Side-chain changes in a minibinder against an SRPBCC family protein

The target is an SRPBCC family protein from Actinomycetota, or possibly one domain of it.

Target sequence: MRSGPIIAGLLASTACSAAAYCAWVRPWVMTWGATDEEVAAALPGDEFLPDADGVATRAITIDAPPDAIYPWLAQMGPSPRGGAYTYDWIENLLGLDMHSTDRVLEEFQHPVVGETIGVGPEASRIEIADPGRAFVTRTTDGDWVWSFTLVPDGDSTRLISRNRFRLPGLGKKLAMIPMEPGSLIMERKMLHGIKERAEALAHAG

Starting binder: MFFLYILIFLYFLSLLYFLIVSGDEENDELAEELLDEMREFGEEIREMGSGIYDDFYDVESDIVDIAEEFYQHMRRRRRRRR

In silico complex, binder last:
């Protein structure tokens, strides 16, 4: 194949792909399942990183009360905690030691603000543990805040997952581009996993 | 492991192409053809029937569902602009 026209075509395709991604794909990917009001709302945990480089706000309706949902948030994390309810095999290829459970683990139902979840560079500090309302963690370096907010919606609950993050340097900014759609794949599975568990818990009780 | 990275990369490029195509109403027929091909690929993985392919099928099936959700989102967005 001729190299000159092929190289020019590849560069033009890449530029068009990047423009389309930023214009209509990224906004949807970063707000999947959330209403405009939820995206705009100030949520618990926002105060820990007010100058974020990026924000993802995703949400799902769970047909269960908040107290059937919160237990799954409170115990989230690597072994011995209850996993993240997503693709364990993918997370474990990344070395995260995640083992999603279908049981409420009583030993993790009283999280304490200041407690650390995990070890090493991915470790996070619990910043808010408000039963049935909010659960917020922040990485040790402070560059990533992950919040869960529970908002009653009649007999159902809106579970809002927000990630606020700082990306120092060009390398992290470029690495985030493929991570944005990848994070939707992982997080959509997680939110459905929490929904299934919470609804099962609510029906059993 | 190197072959798996190449396969994931090519699948990701195809997904990005689909997302671009879905942004333009003139390309709706192409977008629907791409969705059909992605579902057919998932069925071929499912027919392989081994444990590791089951794990890939689960992820691929969810990716196709996400792609469909985005396609419907863009169709609804275009209708609101009319």
């Amino acid at each position: 194949m001729r190299s000159g026209p092929i190289i020019a075509g590849l560069l033009a395709s890449t530029a068009c792909s990047a423009a389309a991604y930023c214009a209509w794909v990224r906004p949807w990917v970063m707000t999947w399942g959330a209403t405009d009001e939820e995206v705009a709302a100030a949520l618990p945990g926002d105060e820990f990183l007010p100058d974020a480089d990026g924000v993802a706000t995703r949400a799902i309706t769970i047909d269960a009360p908040p107290d059937a949902i919160y237990p799954w948030l409170a115990q989230m994390g690597p072994s011995p905690r209850g996993g993240a309810y997503t693709y364990d095999w993918i997370e474990n290829l990344l070395g995260l030691d995640m083992h999603s459970t279908d049981r409420v683990l009583e030993e993790f139902q009283h999280p304490v603000v200041g407690e650390t979840i995990g070890v090493g560079p991915e470790a996070s500090r619990i910043e808010i543990a408000d039963p049935g309302r909010a659960f917020v963690t922040r990485t040790t370096d402070g560059d990533w805040v992950w919040s869960f907010t529970l908002v009653p919606d009649g007999d159902s609950t809106r579970l809002i997952s927000r990630n606020r993050f700082r990306l120092p340097g060009l390398g992290k900014k470029l690495a985030m581009i493929p991570m944005e759609p990848g994070s939707l794949i992982m997080e959509r599975k997680m939110l459905h996993g929490i929904k299934e568990r919470a609804e099962a818990l609510a029906h059993a009780g | 492991m190197f072959f798996l990275y190449i396969l994931i990369f090519l699948y990701f490029l195809s997904l990005l192409y689909f997302l671009i195509v879905s942004g333009d109403e003139e390309n709706d027929e192409l977008a629907e053809e791409l969705l059909d091909e992605m579902r057919e690929f998932g069925e071929e993985i499912r027919e392989m029937g081994s444990g590791i392919y089951d794990d890939f099928y689960d992820v691929e099936s969810d990716i196709v569902d996400i792609a469909e959700e985005f396609y419907q989102h863009m169709r609804r967005r275009r209708r609101r602009r009319r």

Every structure and outcome here comes from a predictive model, and none has been measured.

The first round makes D58->M and R77->Y in the binder's third helix, where D58 grazes target Y87 and R77 grazes target A23 and W24. The design ranks about the same, so neither change is kept. M58 forms a backbone hydrogen bond with Y87, while Y77 finds no lasting partner. Neither original side chain seems to contribute much here.

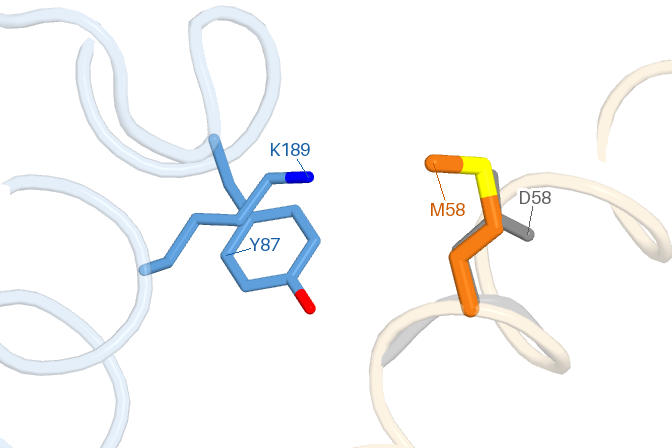
D58->M near target Y87 and K189, with the old side chain gray, the new one orange and target residues blue. Dashes in these pictures mark polar contacts in a single prediction; some don't hold up in repeat predictions, and the text doesn't count them.

Next, D55->M replaces a third-helix aspartate that rests against target W89. The modelled interaction gets weaker. Methionine still meets W89, but the binder shifts and its L19 leaves target V25. A short polar side chain may suit position 55 better than a long, greasy one.

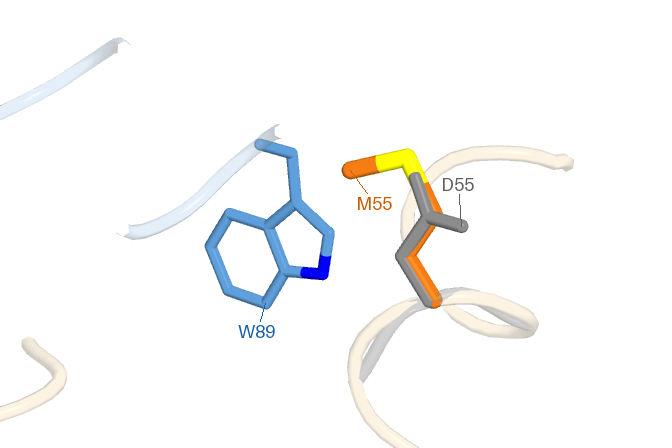
D55->M beside target W89.

The third round combines G23->L, D55->A and V59->I. G23, in a binder loop, brushes target W24, while D55 lies against target W89 and third-helix V59 against both Y87 and W89. Together the changes are predicted to be harmful. L23 has no stable contact, A55 stays on W89, and I59 trades W89 for target I185. Extra bulk at 59 or lost polarity at 55 could be responsible, as could a stiffer loop.

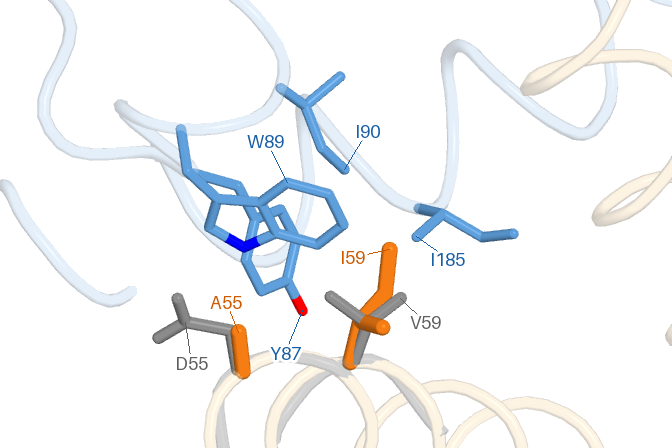
V59->I and D55->A with target Y87, W89, I90 and I185.

D62->I, E69->S and M74->V follow, all in the third helix. D62 hydrogen-bonds to target Y87, and M74 leans on target W24. E69 lies against target W28, hydrogen-bonds to W32 and forms a salt bridge with R188. The design ranks far worse, and the model cannot place it reliably. Removing two acids with specific polar partners is a plausible cause, though the shorter residue at 74 may contribute.

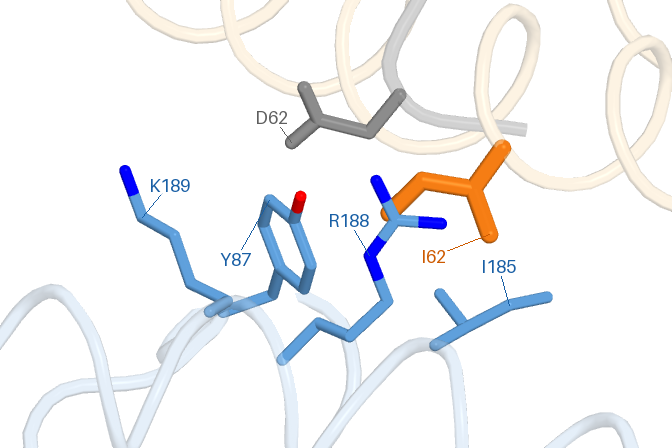
D62->I near target Y87, I185, R188 and K189.

The fifth round pairs I66->E with E69->V. Binder I66 nestles among target W28, L184, I185 and R188, a helical turn from E69 and its links to W32 and R188. The modelled interface deteriorates sharply, leaving no trustworthy placement. Burying a charge in a largely hydrophobic patch is probably costly, and valine cannot reproduce the polar bonds of E69.

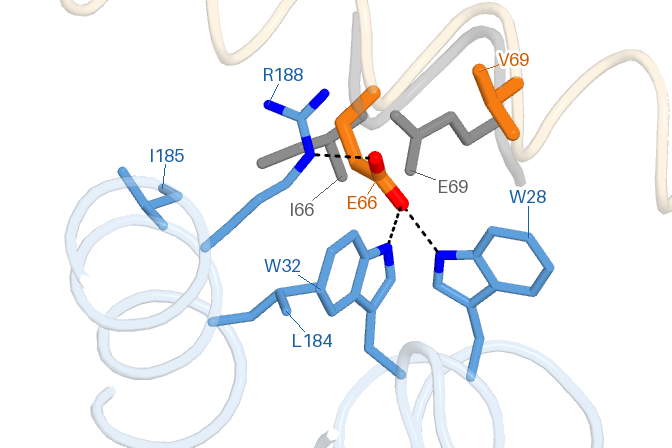
I66->E and E69->V with target W28, W32, L184, I185 and R188.

Farther along that helix come F70->V and R77->W. F70 sits against target W24, V25 and W28, whereas R77 only skims A23 and W24. The pair is predicted to be very harmful, and the binder's position becomes uncertain. Valine is probably too small to replace a ring that meets two tryptophans, although the bulky W77 could share the blame.

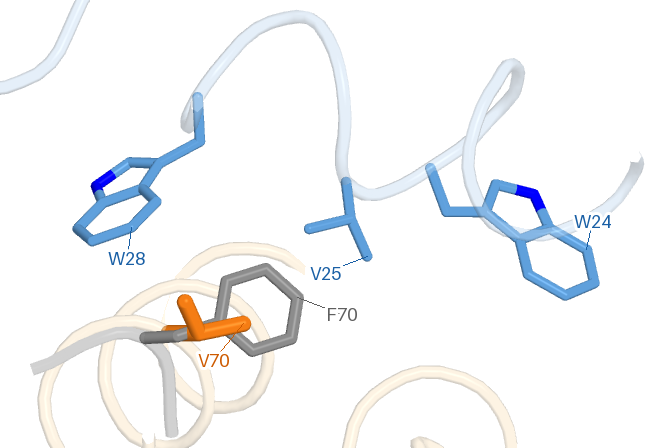
F70->V facing target W24, V25 and W28.

S50->G alters a binder loop residue with no regular target contact. The modelled interface improves, making this the best design so far. G50 has no partner either, but binder Y5, I8 and L15 now reach target L93, W89 and I185, respectively, while binder F56 loses W89. Glycine may let the loop turn more easily and the helices settle differently.

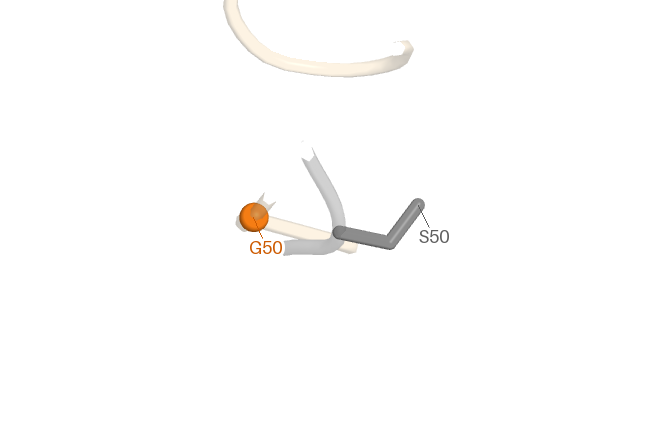
S50->G, with no target residue near enough to draw.

With G50 in place, the eighth round adds V21->I, D55->N and D58->E. First-helix V21 has no stable partner, D55 rests on target W89, and D58 just reaches target Y87. The modelled interaction gets stronger, and all three changes are carried forward. E58 lies against Y87 and forms a salt bridge with target K189, N55 keeps W89, and I21 remains unengaged. Binder F56 regains W89, while the previous round's new contacts disappear. Glutamate's longer reach is an appealing explanation, but it is not tested alone.

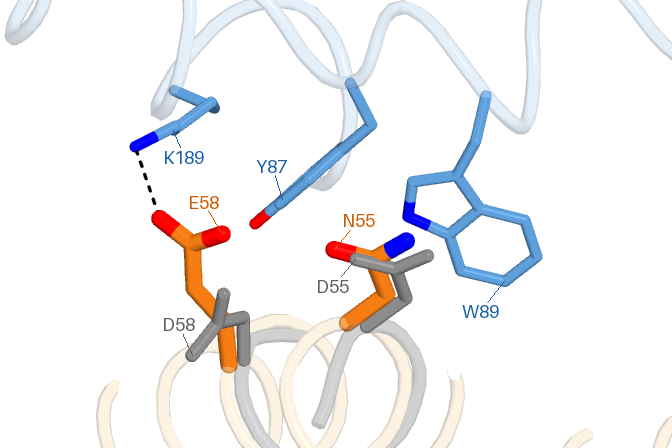
D58->E and D55->N with target Y87, W89 and K189.

The next changes are I20->N, N55->I and E69->K. First-helix I20 touches target S17 and has a backbone hydrogen bond with W24. N55 meets target W89, and E69 engages target W28, W32 and R188. By the model, this design is far less likely to bind, and no dependable arrangement emerges. A lysine facing positively charged R188 is the leading suspect, though the other changes may also hurt.

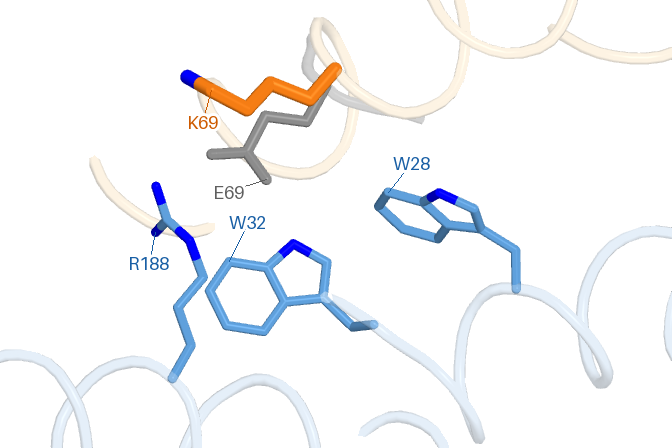
E69->K near target W28, W32 and R188.

The tenth round tries L15->Y in the first helix and S61->M in the third. L15 lightly touches target I185, and S61 has no consistent contact. The result ranks worse. Neither new residue holds on to the target, and the binder moves, gaining contacts near its N-terminus but losing others, including that of its F70 with target W24. The larger side chains may disturb how the binder's own helices fit together.

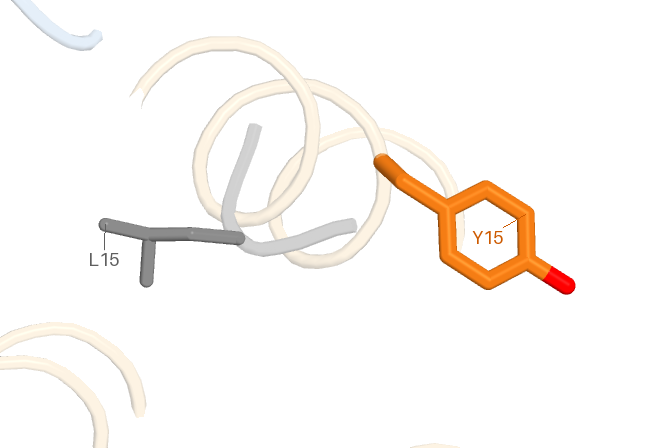
L15->Y, with the old binder overlaid on the new pose and no target residue near enough to draw.

V59->I, I63->F and D65->Q all fall in the third helix. V59 contacts target Y87 and W89, I63 contacts target I185, and D65 grazes target R188. The modelled interaction gets much weaker. I59 again swaps W89 for I185, F63 stays on I185, and Q65 hydrogen-bonds to R188, but the binder shifts and sheds contacts elsewhere. Crowding around I185 may outweigh the new bond.

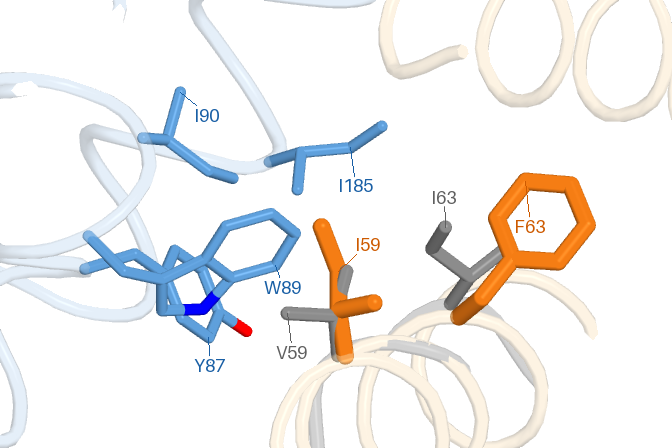
V59->I and I63->F with target Y87, W89, I90 and I185.

F56->L and V59->M replace two binder residues that lean on target W89, with V59 also meeting Y87. The modelled interface deteriorates. Both positions keep their partners and M59 adds target I90, but binder E58 no longer rests on Y87. Methionine may crowd its neighbour, or leucine may be a poor substitute for the aromatic ring.

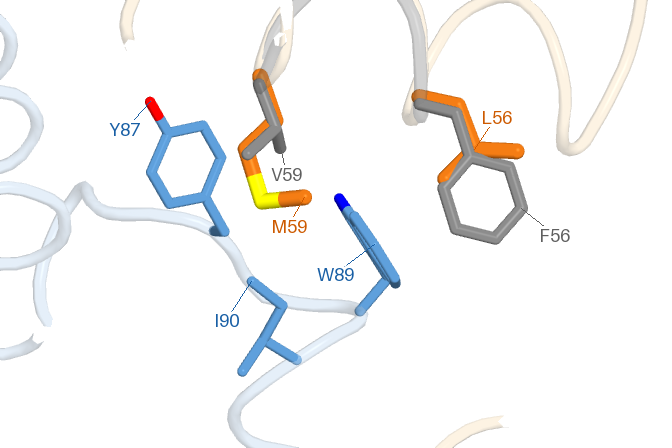
V59->M and F56->L with target Y87, W89 and I90.

F18->T changes a first-helix residue that has no persistent target contact. It is predicted to be harmful. T18 is equally unengaged, yet binder F12, L19 and I66 lose target P178, V25 and L184, respectively. The effect looks indirect, perhaps because threonine supports a helix less well.

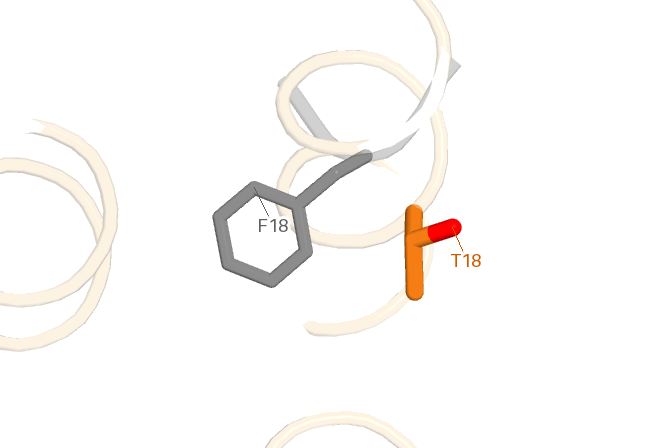
F18->T, with no target residue within drawing range.

In the binder's second helix, N27->L replaces another residue without a regular target partner. This design ranks worse. L27 finds no partner, but the binder repositions, with its Y17 gaining target W24 and its F70 losing it, among other exchanges. Contacts at position 27 do not explain the result.

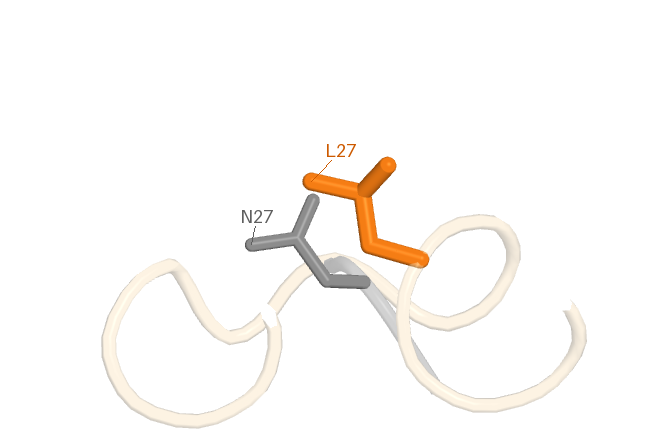
N27->L, with the old binder overlaid on the new pose and no target residue close enough to show.

The fifteenth round makes F12->K and I63->V. First-helix F12 lies against target P178 and P181, and I63 against target I185. The model finds this design more likely to bind, and it becomes the best design so far. K12 has no lasting contact, while V63 keeps I185. The binder shifts so that its Y17 hydrogen-bonds to the side chain and backbone of target S17, which binder F18 also touches, though some hydrophobic contacts elsewhere are lost. Releasing the prolines or trimming position 63 may allow the new fit.

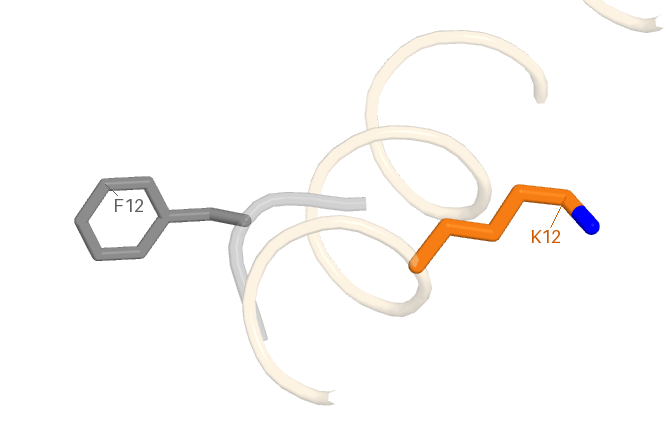
F12->K, with the old binder overlaid on the new pose and no target residue within drawing range.

From that design come F56->L and V59->L. F56 now only brushes target W89, while V59 still meets Y87 and W89. The modelled interaction weakens. L56 remains a glancing contact, and L59 adds target I90 to its partners. As with methionine, reaching I90 brings no overall gain, which suggests limited room at 59, although F56->L accompanies both attempts.

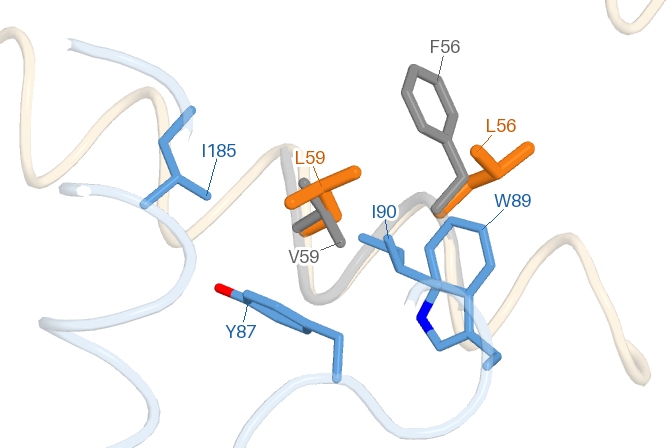
V59->L and F56->L with target Y87, W89, I90 and I185.

The seventeenth round combines Y17->F, F18->I and E69->P. Binder Y17 and F18 both engage target S17, and E69 holds target W28, W32 and R188. The design ranks far worse. F17 moves to target Y21 and V25, I18 has no stable contact, and P69 keeps only W28. Losing the tyrosine hydroxyl and the glutamate's polar bonds probably matters, and proline may also distort the helix.

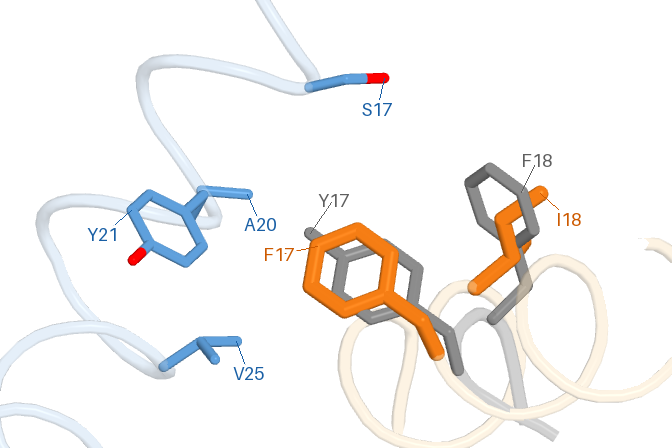
Y17->F and F18->I with target S17, A20, Y21 and V25.

The best design overall comes from the fifteenth round and carries F12->K, V21->I, S50->G, D55->N, D58->E and I63->V. It ranks far better than the start, and its interface is predicted with confidence.

Final binder: MFFLYILIFLYKLSLLYFLIISGDEENDELAEELLDEMREFGEEIREMGGGIYDNFYEVESDVVDIAEEFYQHMRRRRRRRR

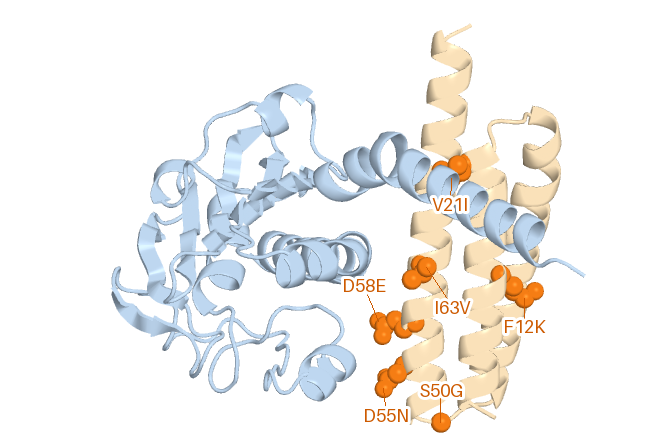
The whole final complex, with the target pale blue, the binder pale orange and side chains that differ from the start as orange spheres.

Against this target, the predictions favor an interface carried by the binder's third helix. Its hydrophobic face uses compact valines at 59, against target Y87 and W89, and at 63, against target I185. Isoleucine at 66 and an aromatic ring at 70 meet target W28, while binder H73, M74 and R77 extend the coverage over W28 and W24. From the first helix, Y17 and F18 engage target S17, and I21 meets target A20.

The predictions also favor acids with defined partners: binder E58 with target K189, D62 with target Y87, and E69 with target W32 and R188. A short polar residue suits binder position 55, and glycine suits the loop at 50. They argue against enlarging 59 or 63, putting a charge at 66, shrinking 70 and, most consistently, replacing E69, although each of these warnings rests on changes made in combination. Residues with no target contact also need care, since changing them can move the modelled interface for better or worse.